Student: The starting design is an 88-residue minibinder against nitrogen regulatory protein P-II from Sebaldella.

Target: MKEVKILFASYLLDTVVSEIKESGVERYLILSKITGQWRKDLKHFDNHVWPGTDSMLLLIVEDEQAQEIVDVVRKIKDDLSDRIALAVIVTPIDAVVF

Starting design: HEALRRELRQLQALLAMAREERGILERALAKQERKVRAMEAAGISPARVRGSLAYKLKIDVGGYLRVVRAFVAQLEREIAETKRAIAS

How does it sit?

Tutor: Binder helix 1 runs from the target's W50 loop to its D79, L80 and R83. Binder helix 3 lies along the target helix bearing Y11, T15 and E19, and also reaches target L80. All structures and binding changes here are computed, with no measurement to confirm them. Each step mutates the template, meaning the best design so far.

Student: What does L25A do? Binder L25, on helix 1, only grazes target Y11.

Tutor: Predicted binding is essentially unchanged, so the template stays. Alanine makes no lasting target contact, and the leucine probably contributes little.

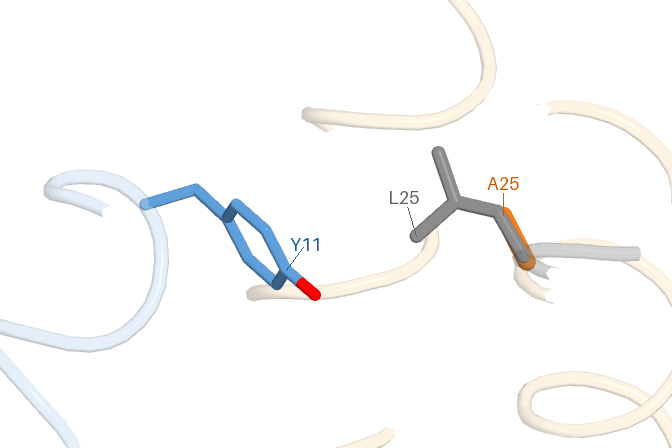
L25A near target Y11, with the old side chain gray, the new one orange and target residues blue. Throughout, dashed lines are the polar contacts of just the one model drawn; the text counts only contacts that most of the models share.

Student: Binder D60, on helix 3, rests against target Y11 and hydrogen-bonds to T15. What about D60H?

Tutor: It is predicted to impair binding severely. Histidine lies against target D14 instead, while binder L53 loses target I76 and binder K56 stops packing against T15. The larger ring may nudge the helix out of place.

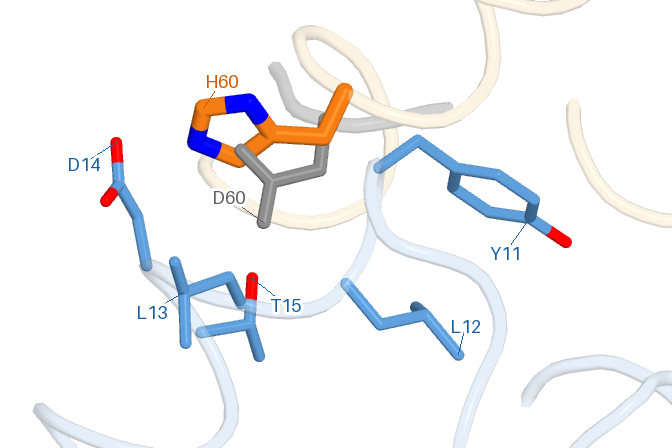
D60H with target Y11, D14 and T15.

Student: And K31R? Binder K31 touches target D79 and hydrogen-bonds to the D78 backbone.

Tutor: By the model, it is about as likely to bind, and the template keeps lysine. Arginine bonds to the backbone of target D79 and L80, apparently an even trade between positively charged donors.

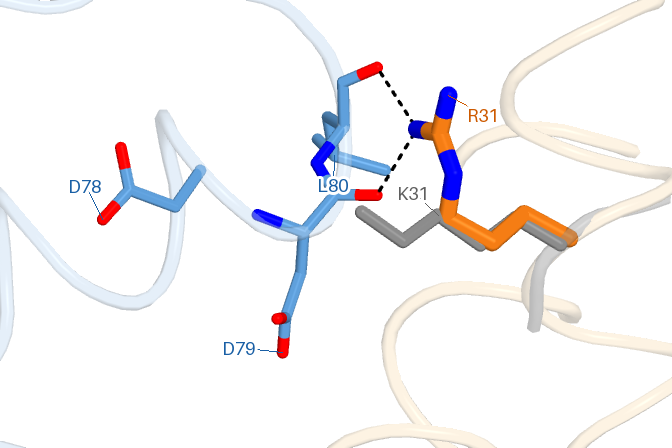
K31R beside target D78, D79 and L80.

Student: Binder K56 packs against and hydrogen-bonds with target T15 and S18, and forms salt bridges with E19 and E22. How does K56T fare?

Tutor: That design is predicted to bind more weakly. Threonine retains the target T15 contacts but loses the rest, and binder L53 slips off target I76. A short, neutral side chain presumably cannot replace lysine's reach toward the acidic patch.

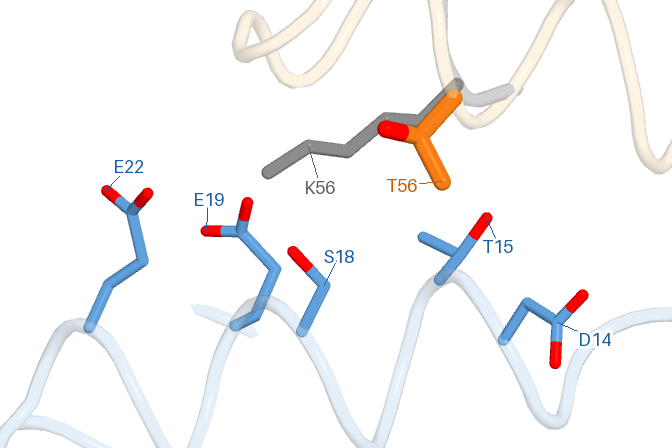
K56T with target T15, S18, E19 and E22.

Student: The next step pairs E20L with K31P. Binder E20 forms a salt bridge with target R83 but sits near the like-charged D41, and binder K31 meets target D78 and D79.

Tutor: Predicted binding hardly moves, and neither mutation is kept. Neither new residue holds a target contact. The old contacts may be dispensable, or relief from repulsion may offset their loss.

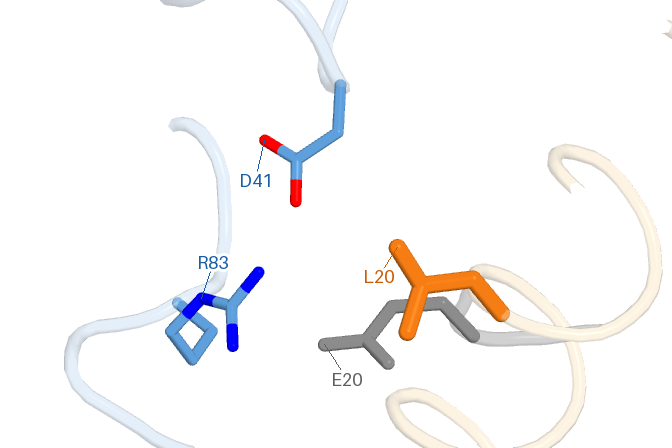
E20L with target D41 and R83.

Student: What about M17V with A28F? Binder M17 lies against target D41 and W50, and binder A28 against target L80.

Tutor: The pair is predicted to leave the complex about as stable, so the template stands. Valine keeps only target W50, while phenylalanine touches target L80 and I84. Binder L14 loses W50, and the polar contacts around target D79 rearrange. Gains and losses may cancel.

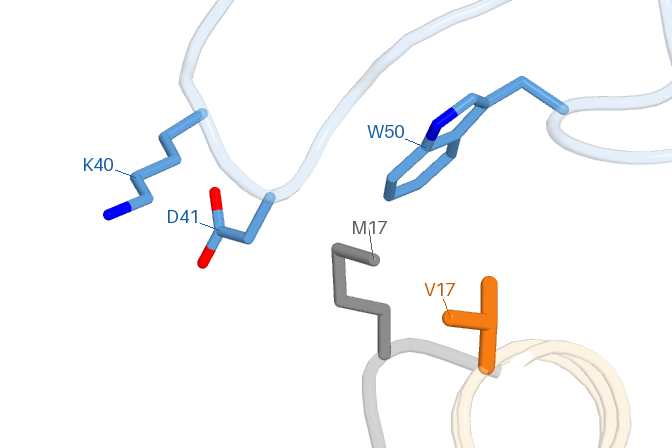
M17V near target K40, D41 and W50.

Student: Back to binder D60 and its contacts with target Y11 and T15: what does D60G do?

Tutor: It makes no appreciable difference to predicted binding, and aspartate stays. Glycine just brushes target Y11. Binder V61 and Y64 gain contacts with target Y11 and G52, respectively, while binder L53 loses I76 and K56 loses its bridge to E19. Since the side chain can go, histidine's problem is probably bulk more than a missing hydrogen bond.

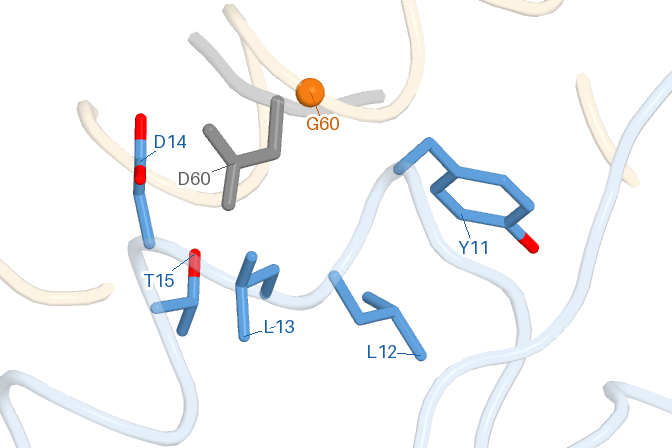
D60G with target Y11, D14 and T15.

Student: Now E20K comes with L57A. Binder E20 sits by target D41 and R83, and binder L57 presses on target T15 and L80.

Tutor: Together they are predicted to destabilize the complex. Lysine scarcely reaches target D41, alanine keeps only L80, and binder K56 loses its bridge to target E19. Lost leucine packing is a plausible cause, but so is a positive charge near target R83, and this step cannot separate them.

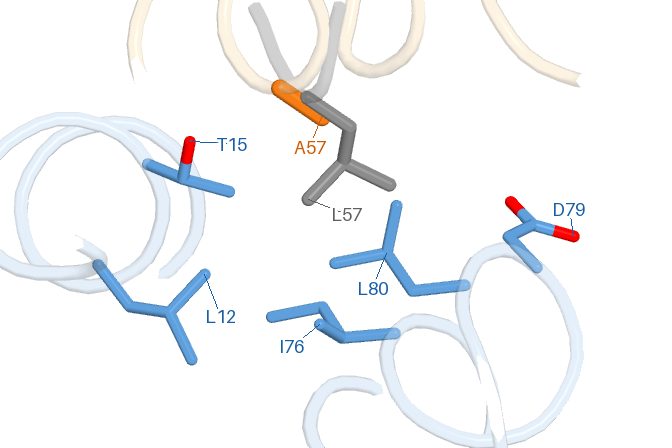
L57A with target T15, I76 and L80.

Student: What of Q10E with Q74R? Neither binder glutamine has a persistent target contact.

Tutor: This design is predicted to bind more tightly and becomes the template. Binder R74 lies against target H48 and hydrogen-bonds to its backbone, while binder E10 has no steady partner. The long arginine may help by extending the interface, though neither mutation is tested alone.

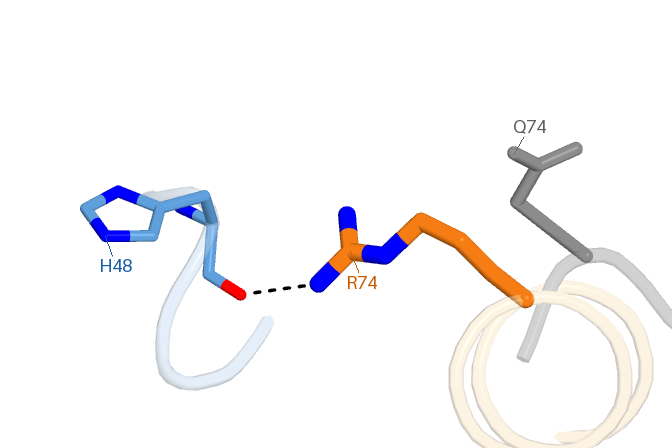
Q74R beside target H48.

Student: In this template, binder Y64 touches target Y11 and hydrogen-bonds to the P51 backbone. What happens with Y64H?

Tutor: It is predicted to improve binding and is carried forward. Histidine keeps target Y11 but loses the P51 bond. Elsewhere, binder L14 gains target V49 as binder F71 loses it, and binder K56 gains a backbone hydrogen bond to target T15. A smaller ring may let the helices settle differently, but these mixed changes offer no clear explanation.

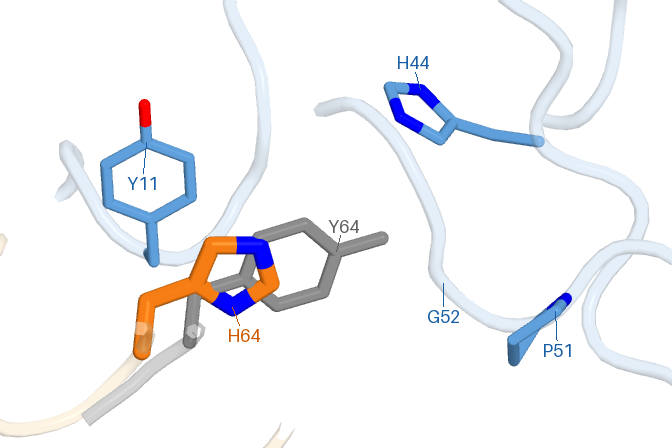
Y64H with target Y11, H44, P51 and G52.

Student: And L57Y, where the binder's leucine meets target T15 and L80?

Tutor: By the model, that design is far less likely to bind. Tyrosine keeps those partners and adds target D79, but binder L53 loses target K75 and I76, and binder K56 loses its backbone bond to T15. The big ring probably wedges the surfaces apart.

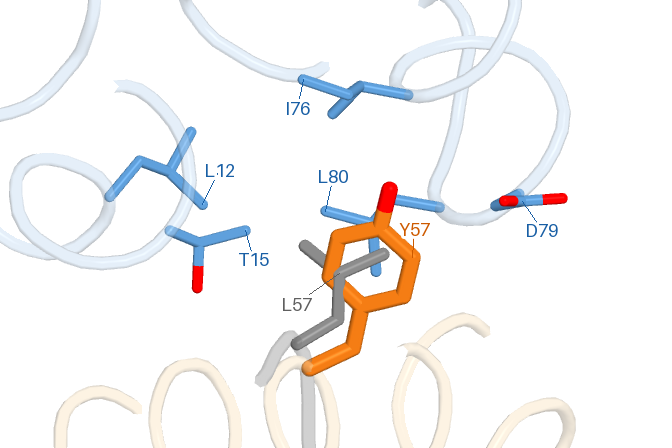
L57Y with target T15, I76, D79 and L80.

Student: Binder L53 nestles among target E19, K75 and I76. What does L53D do?

Tutor: It is predicted to destabilize the complex greatly. No reliable binding arrangement emerges, so new contacts cannot be described. Aspartate would remove nonpolar packing and put a negative charge near target E19, either of which could be costly.

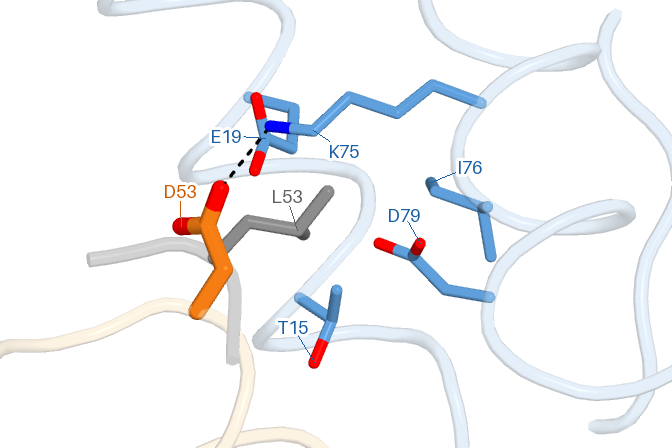
L53D with target E19, K75 and I76.

Student: Binder L14, on helix 1, rests on target V49 and W50. How about L14D?

Tutor: The design is predicted to bind much more weakly. Aspartate still touches target W50 but loses V49. Shielding a charge from water beside these nonpolar side chains is probably expensive.

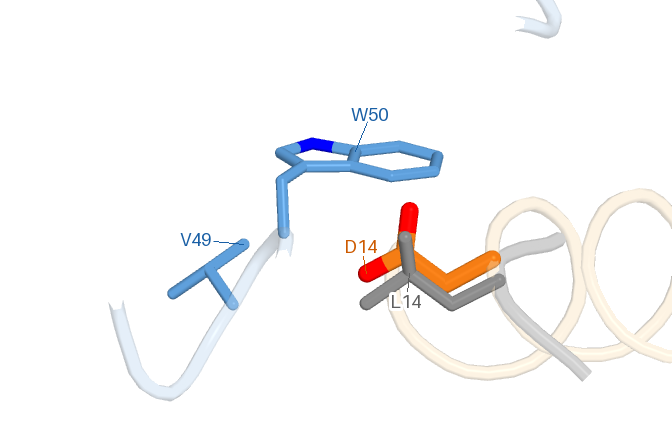
L14D beside target V49 and W50.

Student: And L14S, replacing that same leucine against target V49 and W50?

Tutor: This mutation is predicted to stabilize the complex, and it joins the template. Serine touches both residues and hydrogen-bonds to the V49 backbone. Binder E10 now bonds to target W50, binder A13 packs against that ring, and binder M17 reaches target L42, although binder I24 leaves target R83. A small, neutral hydrogen-bonding group seems to let the loop fit closer without aspartate's charge penalty.

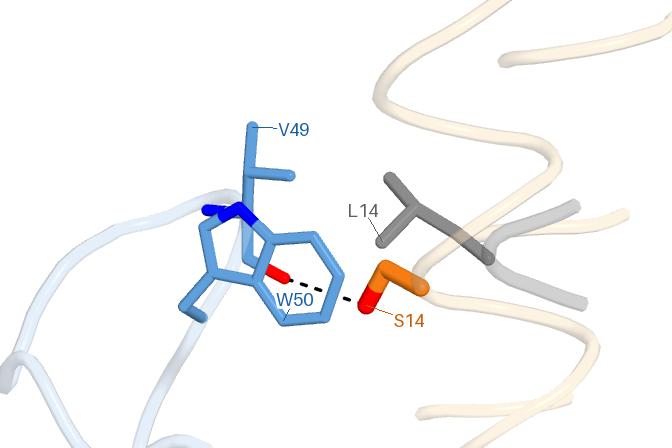
L14S beside target V49 and W50.

Student: With binder M17 now against target D41, L42 and W50, what does M17E do?

Tutor: Predicted binding stays level, and methionine remains. Glutamate keeps target D41 and W50 but loses L42. The contacts do not explain why an acid is tolerated beside D41.

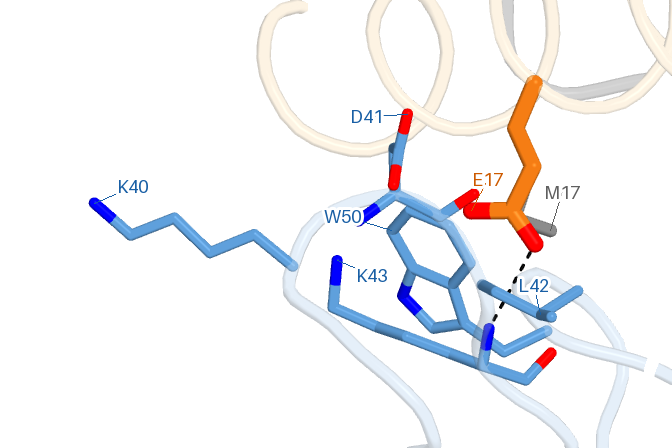
M17E with target D41, L42 and W50.

Student: Binder Q32 hydrogen-bonds to the backbone of target D79. What about Q32F?

Tutor: It is about equally likely to bind, by the model, and is not adopted. Phenylalanine lies against target D79 and L80, while binder K31 shifts its backbone partner from target D78 to D79. New packing may compensate for the lost glutamine bond.

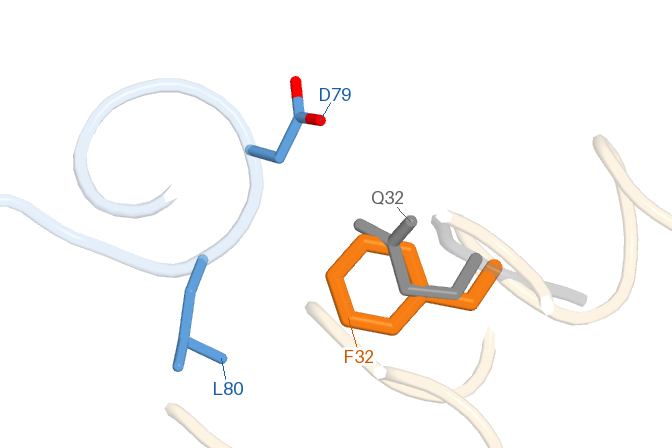
Q32F beside target D79 and L80.

Student: Which design comes out best?

Tutor: The one carrying Q10E, L14S, Y64H and Q74R. It is predicted to bind far more tightly than the start, with a confidently modelled interface.

Final design: HEALRRELRELQASLAMAREERGILERALAKQERKVRAMEAAGISPARVRGSLAYKLKIDVGGHLRVVRAFVARLEREIAETKRAIAS

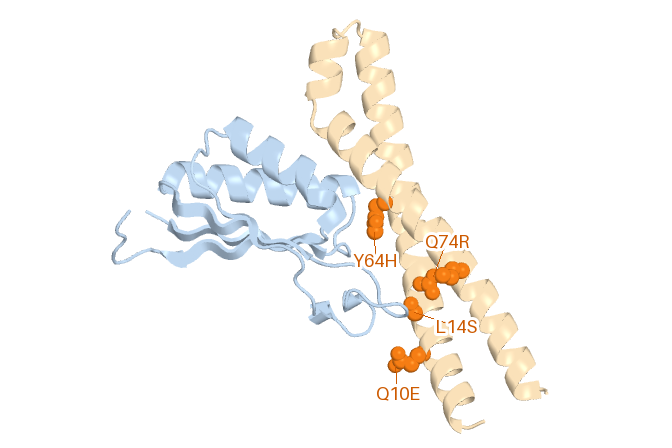
The whole final complex, with the target pale blue, the binder pale orange and side chains that differ from the start as orange spheres.

Student: So what does this target want from a binder?

Tutor: On binder helix 3, the predictions favor leucine at 53 against target K75 and I76, leucine at 57 against target T15 and L80, and a long, positive side chain at 56 for target E19 and E22. They prefer histidine to tyrosine at 64, beside target Y11.

At the target's H48 to W50 loop, they favor a small, neutral hydrogen-bonding residue at binder position 14, along with arginine at 74 and glutamate at 10, which are supported only as a pair. Binder positions 17, 25, 28, 31 and 32 tolerate the substitutions tried.

The predictions argue against aspartate at binder position 14 or 53, bulky rings at 57 or 60, and a short, neutral residue at 56.